The target was the ribonuclease P protein component from Eubacteriales.

Target sequence: MKSSAIKENKVFRRLYHRGKSKAGASLVTYCMKNRRGETRVGITTSKKIGTAVERNRARRVIRAAFSQLEDGVTGWDLVFVARSRTTRVKMQVVLADMEKQLTALGVLSHEEHR

Starting binder sequence: EVEVFEIQWSERMNRVQDRMYRRFRREIRRLRRRFRRNGGSEAAFEAAEAAREVALLFALMAAMYILSLEEEEEEEEEEEEEEEEQ

The two are predicted to dock like this:
């Protein structure tokens, strides 16, 4: 349990220190290329965005949106940061925002849509 | 394959977040009053609020990064002490 959390903090620290970020209307994304061949995804929320229930919904929505895009993402460390709007919009809005951000950051290649 | 994790914030990290958000809420209330007094539109207020939220989120991530470095150093010290105590 503690060792898993320590690993996650190290991933976040490296990604924050060396990675890139982009803000969108419903989501903020941090990314860094890794050499592992696997993709690692962190999701974070804050008390500002709502109650525990609303924060759990934001996590679910972000996770669901990424699941639609994950086949096109290889070898990246990502952290998604929920915004207030994340709790209030449909998953499709978050997905579109995420896809646009990942494309702009170079995580996804051009033109893969929906 | 994809490994998904959730970032766990320590109690210290949560306290810092609470302070930053309380300050943010106060600033937004003052901003809204200013917009209303000066005849500003609700759309203009909402855009200003959204921009400040982005700035807040980036500041919050920076603070969490600094705190994570400090907590790592503390954890290493605790582990060394436990090993010496048997």

All structures and binding outcomes here were computed, so each is a prediction rather than a measurement.

## Step 1: L57Y/L69Y

With L57Y/L69Y applied to the starting binder, binding was predicted to weaken sharply. Leu57 had rested against target Arg83, and Leu69 against target Arg13. The variant could not be placed reliably on the target. The bulkier tyrosines may have crowded either site, and the starting design remained the running best.

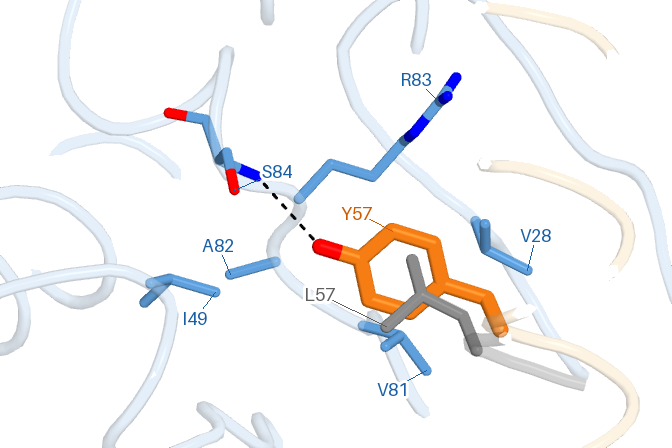
L57Y is shown near target Val81, Arg83 and Ser84, with the old side chain gray, the new one orange and target residues blue. Each close-up shows one of several predicted models, with close polar atoms joined by dashes; only those that persist from model to model count as bonds in the text.

## Step 2: E3R/E53N

According to the prediction, E3R/E53N bound far worse than the running best. Glu3 had lain near the like charge of target Glu38, so arginine might have suited it. Glu53, however, had formed salt bridges with target Lys48 and Arg83 and hydrogen bonds with Ser84. No dependable complex emerged, perhaps because the shorter, neutral asparagine could not maintain that network.

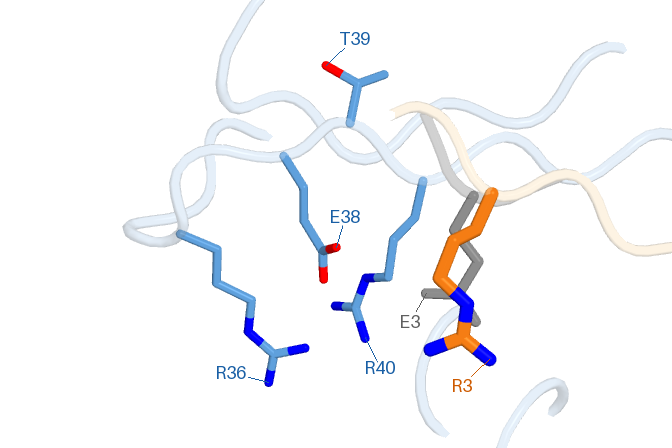
E3R is shown with target Arg36, Glu38, Thr39 and Arg40.

## Step 3: I7V/F58N/A62Q/Y65R

The predicted affinity of I7V/F58N/A62Q/Y65R trailed far behind the running best. Ile7 had contacted target Phe12, Thr44 and Val79, while Phe58 covered target Ala23, Val28 and Tyr30. Ala62 had grazed target Tyr16, and Tyr65 had lain against target Arg13, Tyr16 and His17. Removing two aromatic rings plausibly cost much of this packing, but the variant's placement was too uncertain to tell.

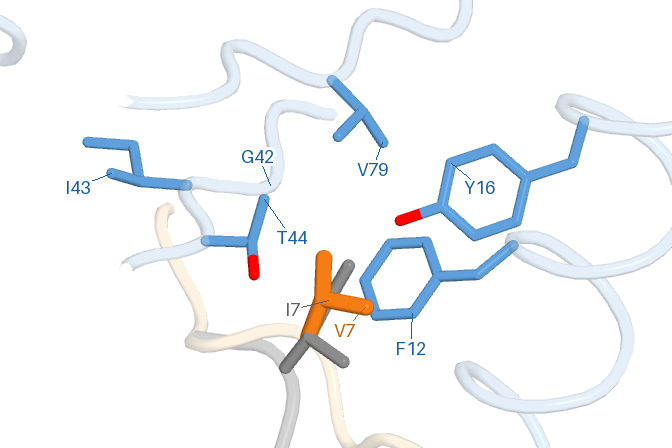
I7V is shown with target Phe12, Ile43, Thr44 and Val79.

## Step 4: R25N/E83D

The R25N/E83D variant showed better predicted binding and became the running best. Neither binder position touched the target consistently, before or after. Elsewhere, binder Asp18 lost its salt bridge to target Lys47, and binder Phe24 and Glu53 stopped packing against target Lys48. These contacts did not explain the gain, although removing a positive charge may have helped against so basic a target.

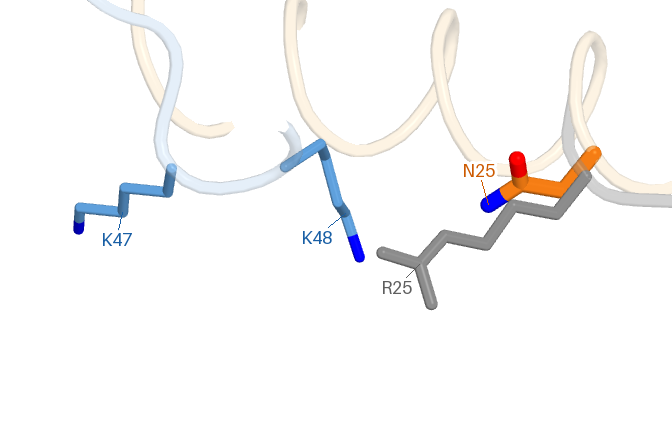
R25N is shown with target Lys47 and Lys48.

## Step 5: E53S/F58R/M61K/M64T

Here was the verdict on E53S/F58R/M61K/M64T: it was predicted to bind far worse, and it had no trustworthy binding geometry. Met61 had contacted target Phe12, Tyr16 and Tyr30, and Met64 had also met Phe12. The mutations put positive charges at 58 and 61, facing a largely nonpolar surface, and removed the acid that paired with target Arg83. Any of these could have been costly.

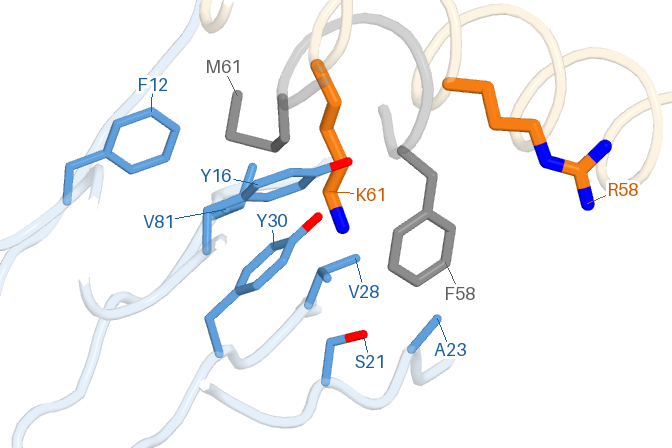
M61K and F58R are shown near target Phe12, Tyr16, Val28 and Tyr30, with the variant laid onto the earlier design's pose.

## Step 6: L57E/Y65Q

For L57E/Y65Q, the predicted effect on binding was strongly unfavorable. Leu57 had been touching target Val81 as well as Arg83, and Tyr65 had hydrogen-bonded to target His17. The variant found no reliable placement. Glutamate might seem a natural partner for Arg83, but position 57 probably needed a nonpolar surface, and glutamine lacked the broad ring of Tyr65.

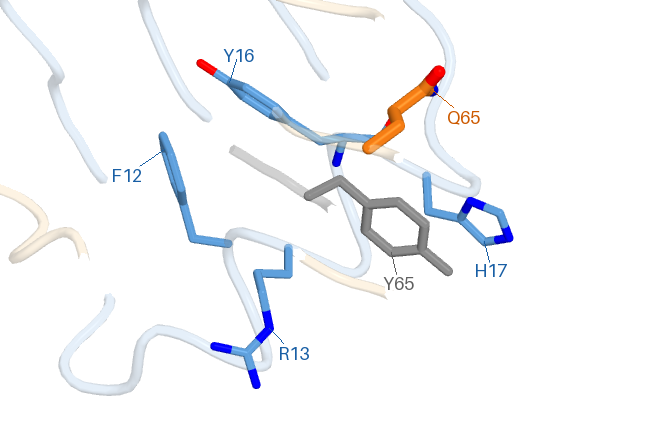
Y65Q is shown with target Phe12, Arg13, Tyr16 and His17.

## Step 7: F5M/E6R

When F5M/E6R was applied, the modelled binding weakened greatly. Met5 kept the backbone hydrogen bonds to target Val41 and Ile43, but of the packing partners of Phe5 (target Glu8, Arg40, Val41 and Gly42) it retained only Arg40. Glu6 had formed salt bridges with target Arg59 and Arg63, whereas Arg6 put a like charge beside Arg59. Binder Ile7 also lost its backbone bond to target Ile43. Thinner packing and repulsion probably loosened this loop.

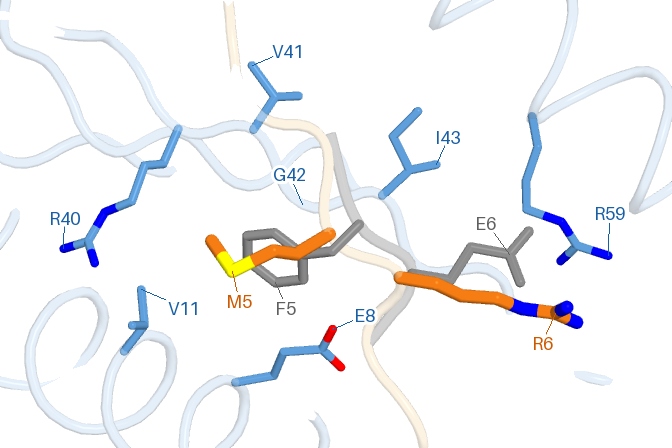
F5M and E6R are shown with target Arg40, Val41, Ile43 and Arg59.

## Step 8: A50L/F58L

The prediction had A50L/F58L binding much worse than the running best. Leu50 leaned on target Arg83 but lacked the backbone hydrogen bond that Ala50 had made to it. Leu58 only brushed target Tyr30, where Phe58 had spanned Ala23, Val28 and Tyr30. Binder Leu57 also left target Val81, and binder Ile7 lost its bond to target Ile43. Hydrophobicity alone seemed insufficient at position 58.

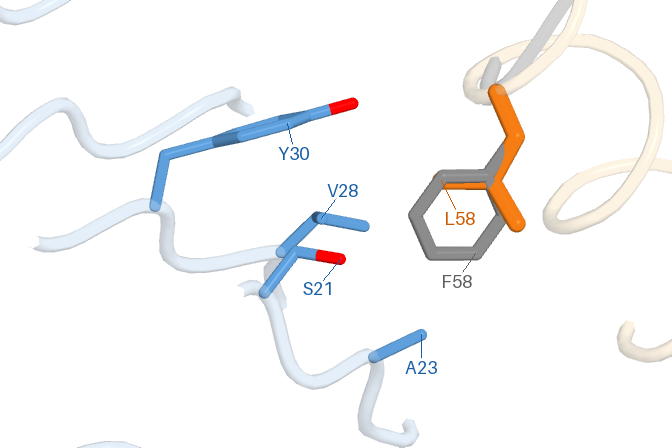
F58L is shown with target Ser21, Ala23, Val28 and Tyr30.

## Step 9: F5W/A62H

The computed affinity of F5W/A62H exceeded that of the running best, and both mutations were carried forward. Trp5 gave up target Glu8 and Arg40 but reached Ala5, Ile43, Arg63 and Phe66, keeping its backbone bond to Ile43. His62 packed against target Tyr16 and hydrogen-bonded to it, where alanine had hardly reached. Binder Met61 gained target Val81. Together, the larger rings apparently outweighed the loss of backbone bonds from binder Glu3 and position 5 to the target strand around Val41.

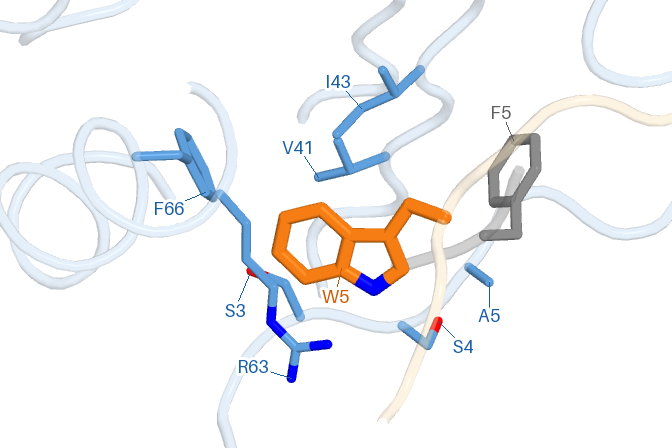
F5W is shown with target Ala5, Val41, Ile43, Arg63 and Phe66.

## Step 10: N25A/L57Q/Y65R/L69I

The N25A/L57Q/Y65R/L69I variant showed much poorer predicted binding, and its position on the target was unresolved. Asn25 had only skimmed target Lys48, and Leu69 had contacted target Arg13. The likelier costs were a polar glutamine in place of Leu57 beside target Val81, and an arginine in place of Tyr65 beside the positive Arg13.

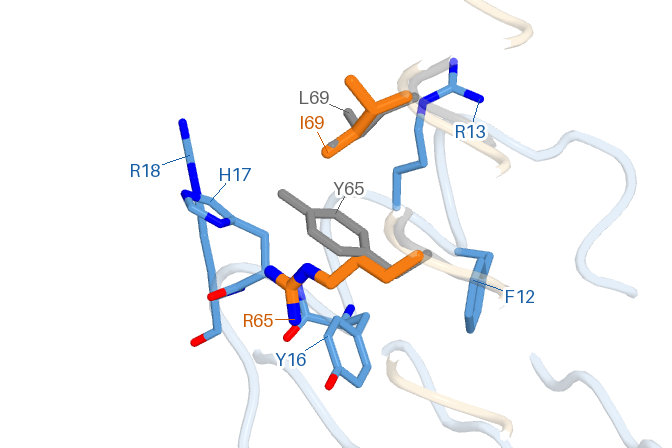
Y65R and L69I are shown near target Arg13, Tyr16 and His17, with the variant laid onto the earlier design's pose.

## Step 11: L57N/F58K/M61W/L69A

As for L57N/F58K/M61W/L69A, it was expected to bind far worse. Leu57, Phe58 and Met61 had together covered target Phe12, Val28, Tyr30 and Val81. Two became polar or charged, the flexible methionine became a bulky tryptophan, and position 69 was shortened beside target Arg13. No credible complex was obtained, consistent with disruption of the hydrophobic core of the interface.

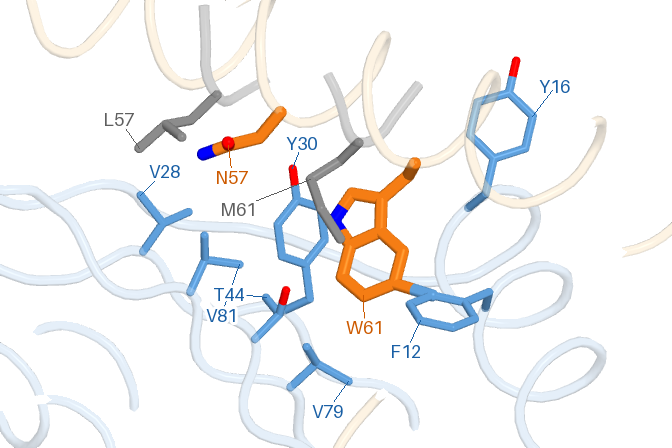
M61W and L57N are shown with target Phe12, Val28, Tyr30 and Val81.

## Step 12: L57A/H62S

The computed effect of L57A/H62S on binding was highly unfavorable. Ala57 lost target Val81 and Arg83 and made only faint contact with Val28. Ser62 scarcely reached target Tyr16, losing both the packing and the hydrogen bond of His62. Both side chains appeared too short to fill their sites, though their separate costs were unknown.

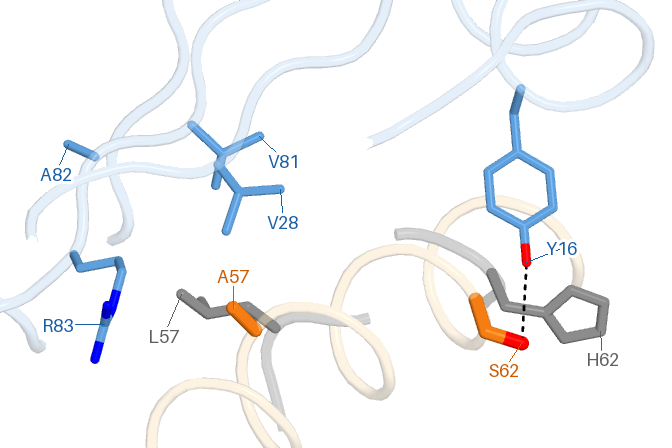
L57A and H62S are shown with target Tyr16, Val28, Val81 and Arg83.

## Step 13: E53Y/L57M

With E53Y/L57M, binding was predicted to weaken markedly. Tyr53 still touched target Arg83 and hydrogen-bonded to it, but the salt bridge and the bonds to Ser84 disappeared. Met57 contacted target Val28 instead of Val81 and Arg83. Binder Phe58 lost target Ala23 and Val28, and binder Ala50 lost its bond to Arg83. New contacts from binder Val2 and Glu3 to target Val41 apparently could not compensate.

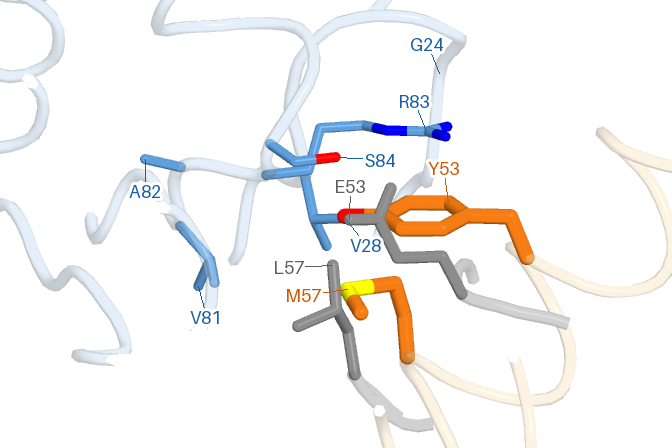
E53Y and L57M are shown with target Val28, Val81, Arg83 and Ser84.

## Step 14: R22D/E72A

According to the prediction, R22D/E72A bound better than the running best, which it replaced. Arg22 had made no lasting contact, whereas Asp22 formed a salt bridge with target Lys48. Binder Asp18 and Tyr21 gained packing against target Lys48 and Ile49, respectively. Ala72 gave up the salt bridge from Glu72 to target Arg13, while binder Ser68 gained a hydrogen bond to that arginine. Matching charge at Lys48 plausibly mattered more than the bridge that was lost.

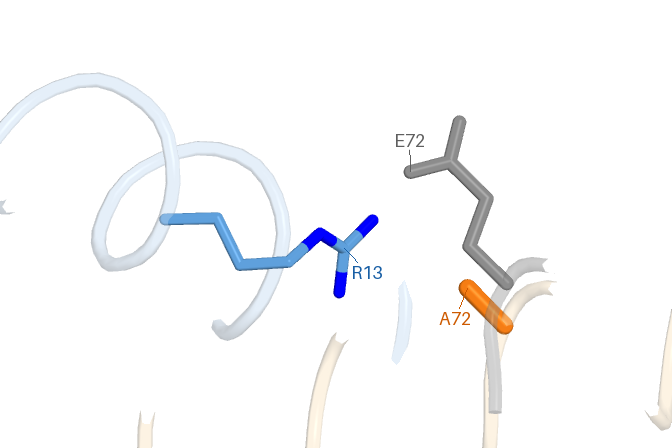
E72A is shown with target Arg13.

## Step 15: V4G/A50S/V54T/S68G

The predicted affinity of V4G/A50S/V54T/S68G surpassed the running best, and all four mutations were kept. Ser50 retained the backbone bond to target Arg83 and added another hydrogen bond. Thr54 also bonded to Arg83, replacing the contact of Val54 with target Ala23. Position 4 remained marginal, and Gly68 lost the serine's bond to target Arg13. The small hydroxyl groups around Arg83 were the likeliest source of the gain, though neither was tested alone.

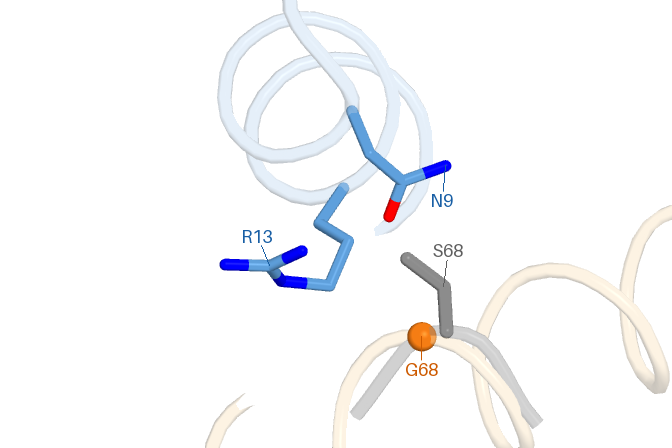
S68G is shown with target Asn9 and Arg13.

## Step 16: Y65N/A72Q

The Y65N/A72Q variant showed far poorer modelled binding. Asn65 still touched target Arg13 and His17, but lost Tyr16 and the hydrogen bond to His17. Gln72 added a hydrogen bond to Arg13, which alanine had hardly contacted. Farther away, binder Ile7 traded target Gly42 and Val79 for Asn9 and Phe12. The new bond seemingly could not make up for the missing ring.

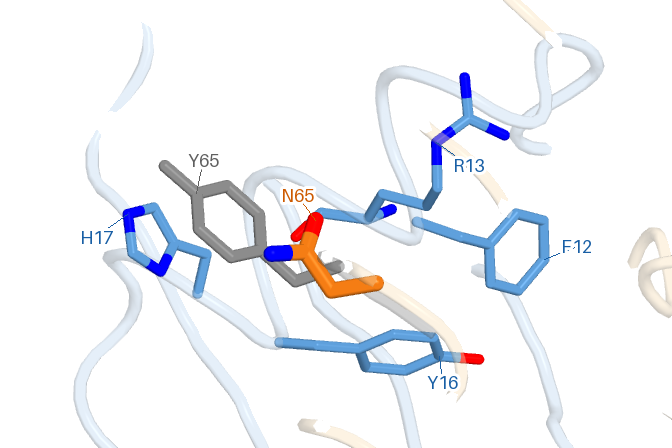
Y65N is shown with target Phe12, Arg13, Tyr16 and His17.

## Step 17: Y21F/E53D

The verdict on Y21F/E53D was that it should bind much worse, conservative though both mutations were. Phe21 kept target Lys48 but lost Ser46 and Ile49. Asp53 formed salt bridges with target Lys48 and Arg83 but no longer bonded to Ser84, and binder Asp22 lost its own bridge to Lys48. This suggested that the length of Glu53, the hydroxyl of Tyr21, or both mattered beyond charge and aromaticity.

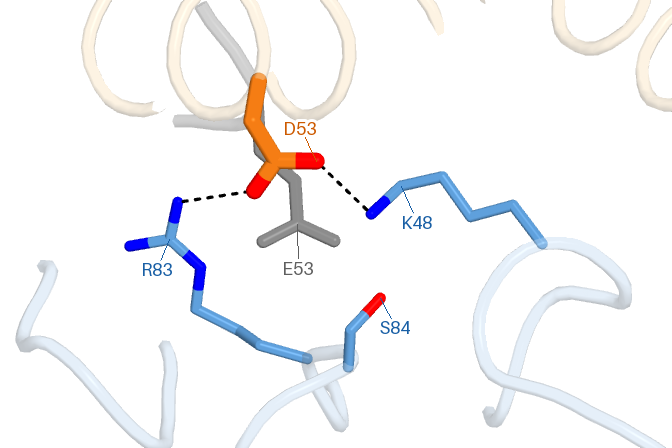
E53D is shown with target Lys48, Arg83 and Ser84.

## Step 18: E6A/E53M

For E6A/E53M, the predicted effect was severely unfavorable. The mutations removed the acids that had paired with target Arg59 and Arg83, respectively, and the variant could not be positioned with confidence. Methionine offered roughly the reach of glutamate, but neither its charge nor the oxygens that had bonded to target Ser84.

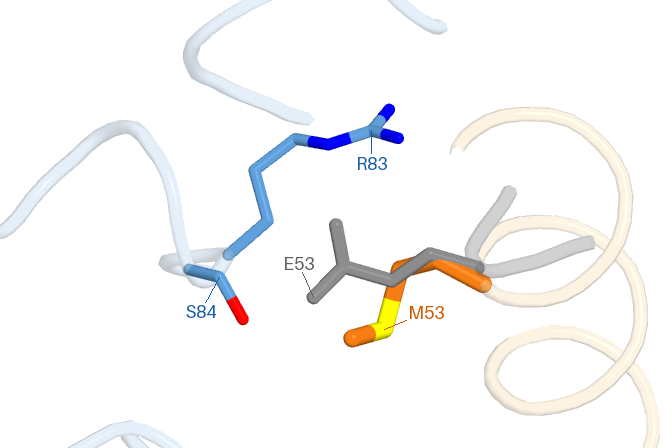
E53M is shown near target Arg83 and Ser84, with the variant laid onto the earlier design's pose.

## What the target wanted

The best design overall came from step 15 and carried V4G/F5W/R22D/R25N/A50S/V54T/A62H/S68G/E72A/E83D. It had a confidently modelled interface and was predicted to bind far better than the starting design.

Final binder sequence: EVEGWEIQWSERMNRVQDRMYDRFNREIRRLRRRFRRNGGSEAAFEAAESARETALLFALMHAMYILGLEEAEEEEEEEEEEDEEQ

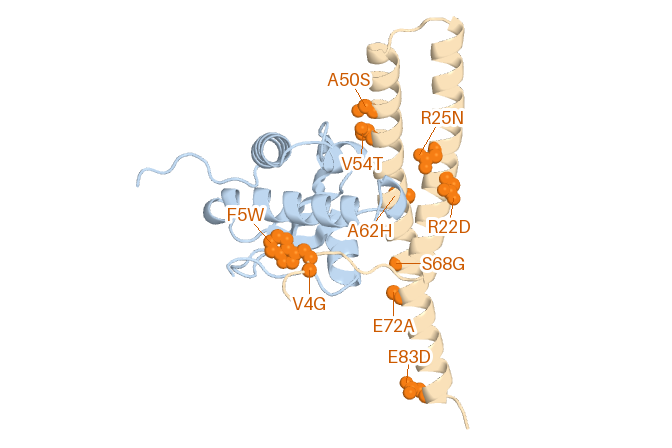
The whole final complex is shown with the target pale blue, the binder pale orange and the side chains that differ from the start as orange spheres.

Because mutations always came in groups, the preferences at single positions were inferences. The predictions favored a hydrophobic core on the binder's second helix: Leu57 against target Val81 and Arg83, Phe58 across Ala23, Val28 and Tyr30, and Met61 and Met64 against Phe12. Beside it, they favored rings that could also hydrogen-bond, with His62 at target Tyr16 and Tyr65 at His17. In the binder's N-terminal loop, they favored a large aromatic at position 5, with Trp5 and Ile7 bonded to the backbone of target Ile43 and Trp9 against Phe12 and Thr44.

Around these, the predictions favored acids facing the target's basic residues: Glu6 at Arg59, Asp18 at Lys47, Asp22 at Lys48 (which binder Tyr21 also contacted) and Glu53 at Arg83 and Ser84. Small hydroxyl side chains at binder positions 50 and 54 suited Arg83, whereas the salt bridge from position 72 appeared dispensable.

The predictions argued against positive charge near the target's arginines, polar or undersized residues in the core, and any replacement tried for Glu53, Leu57, Phe58 or Tyr65, even a chemically similar one.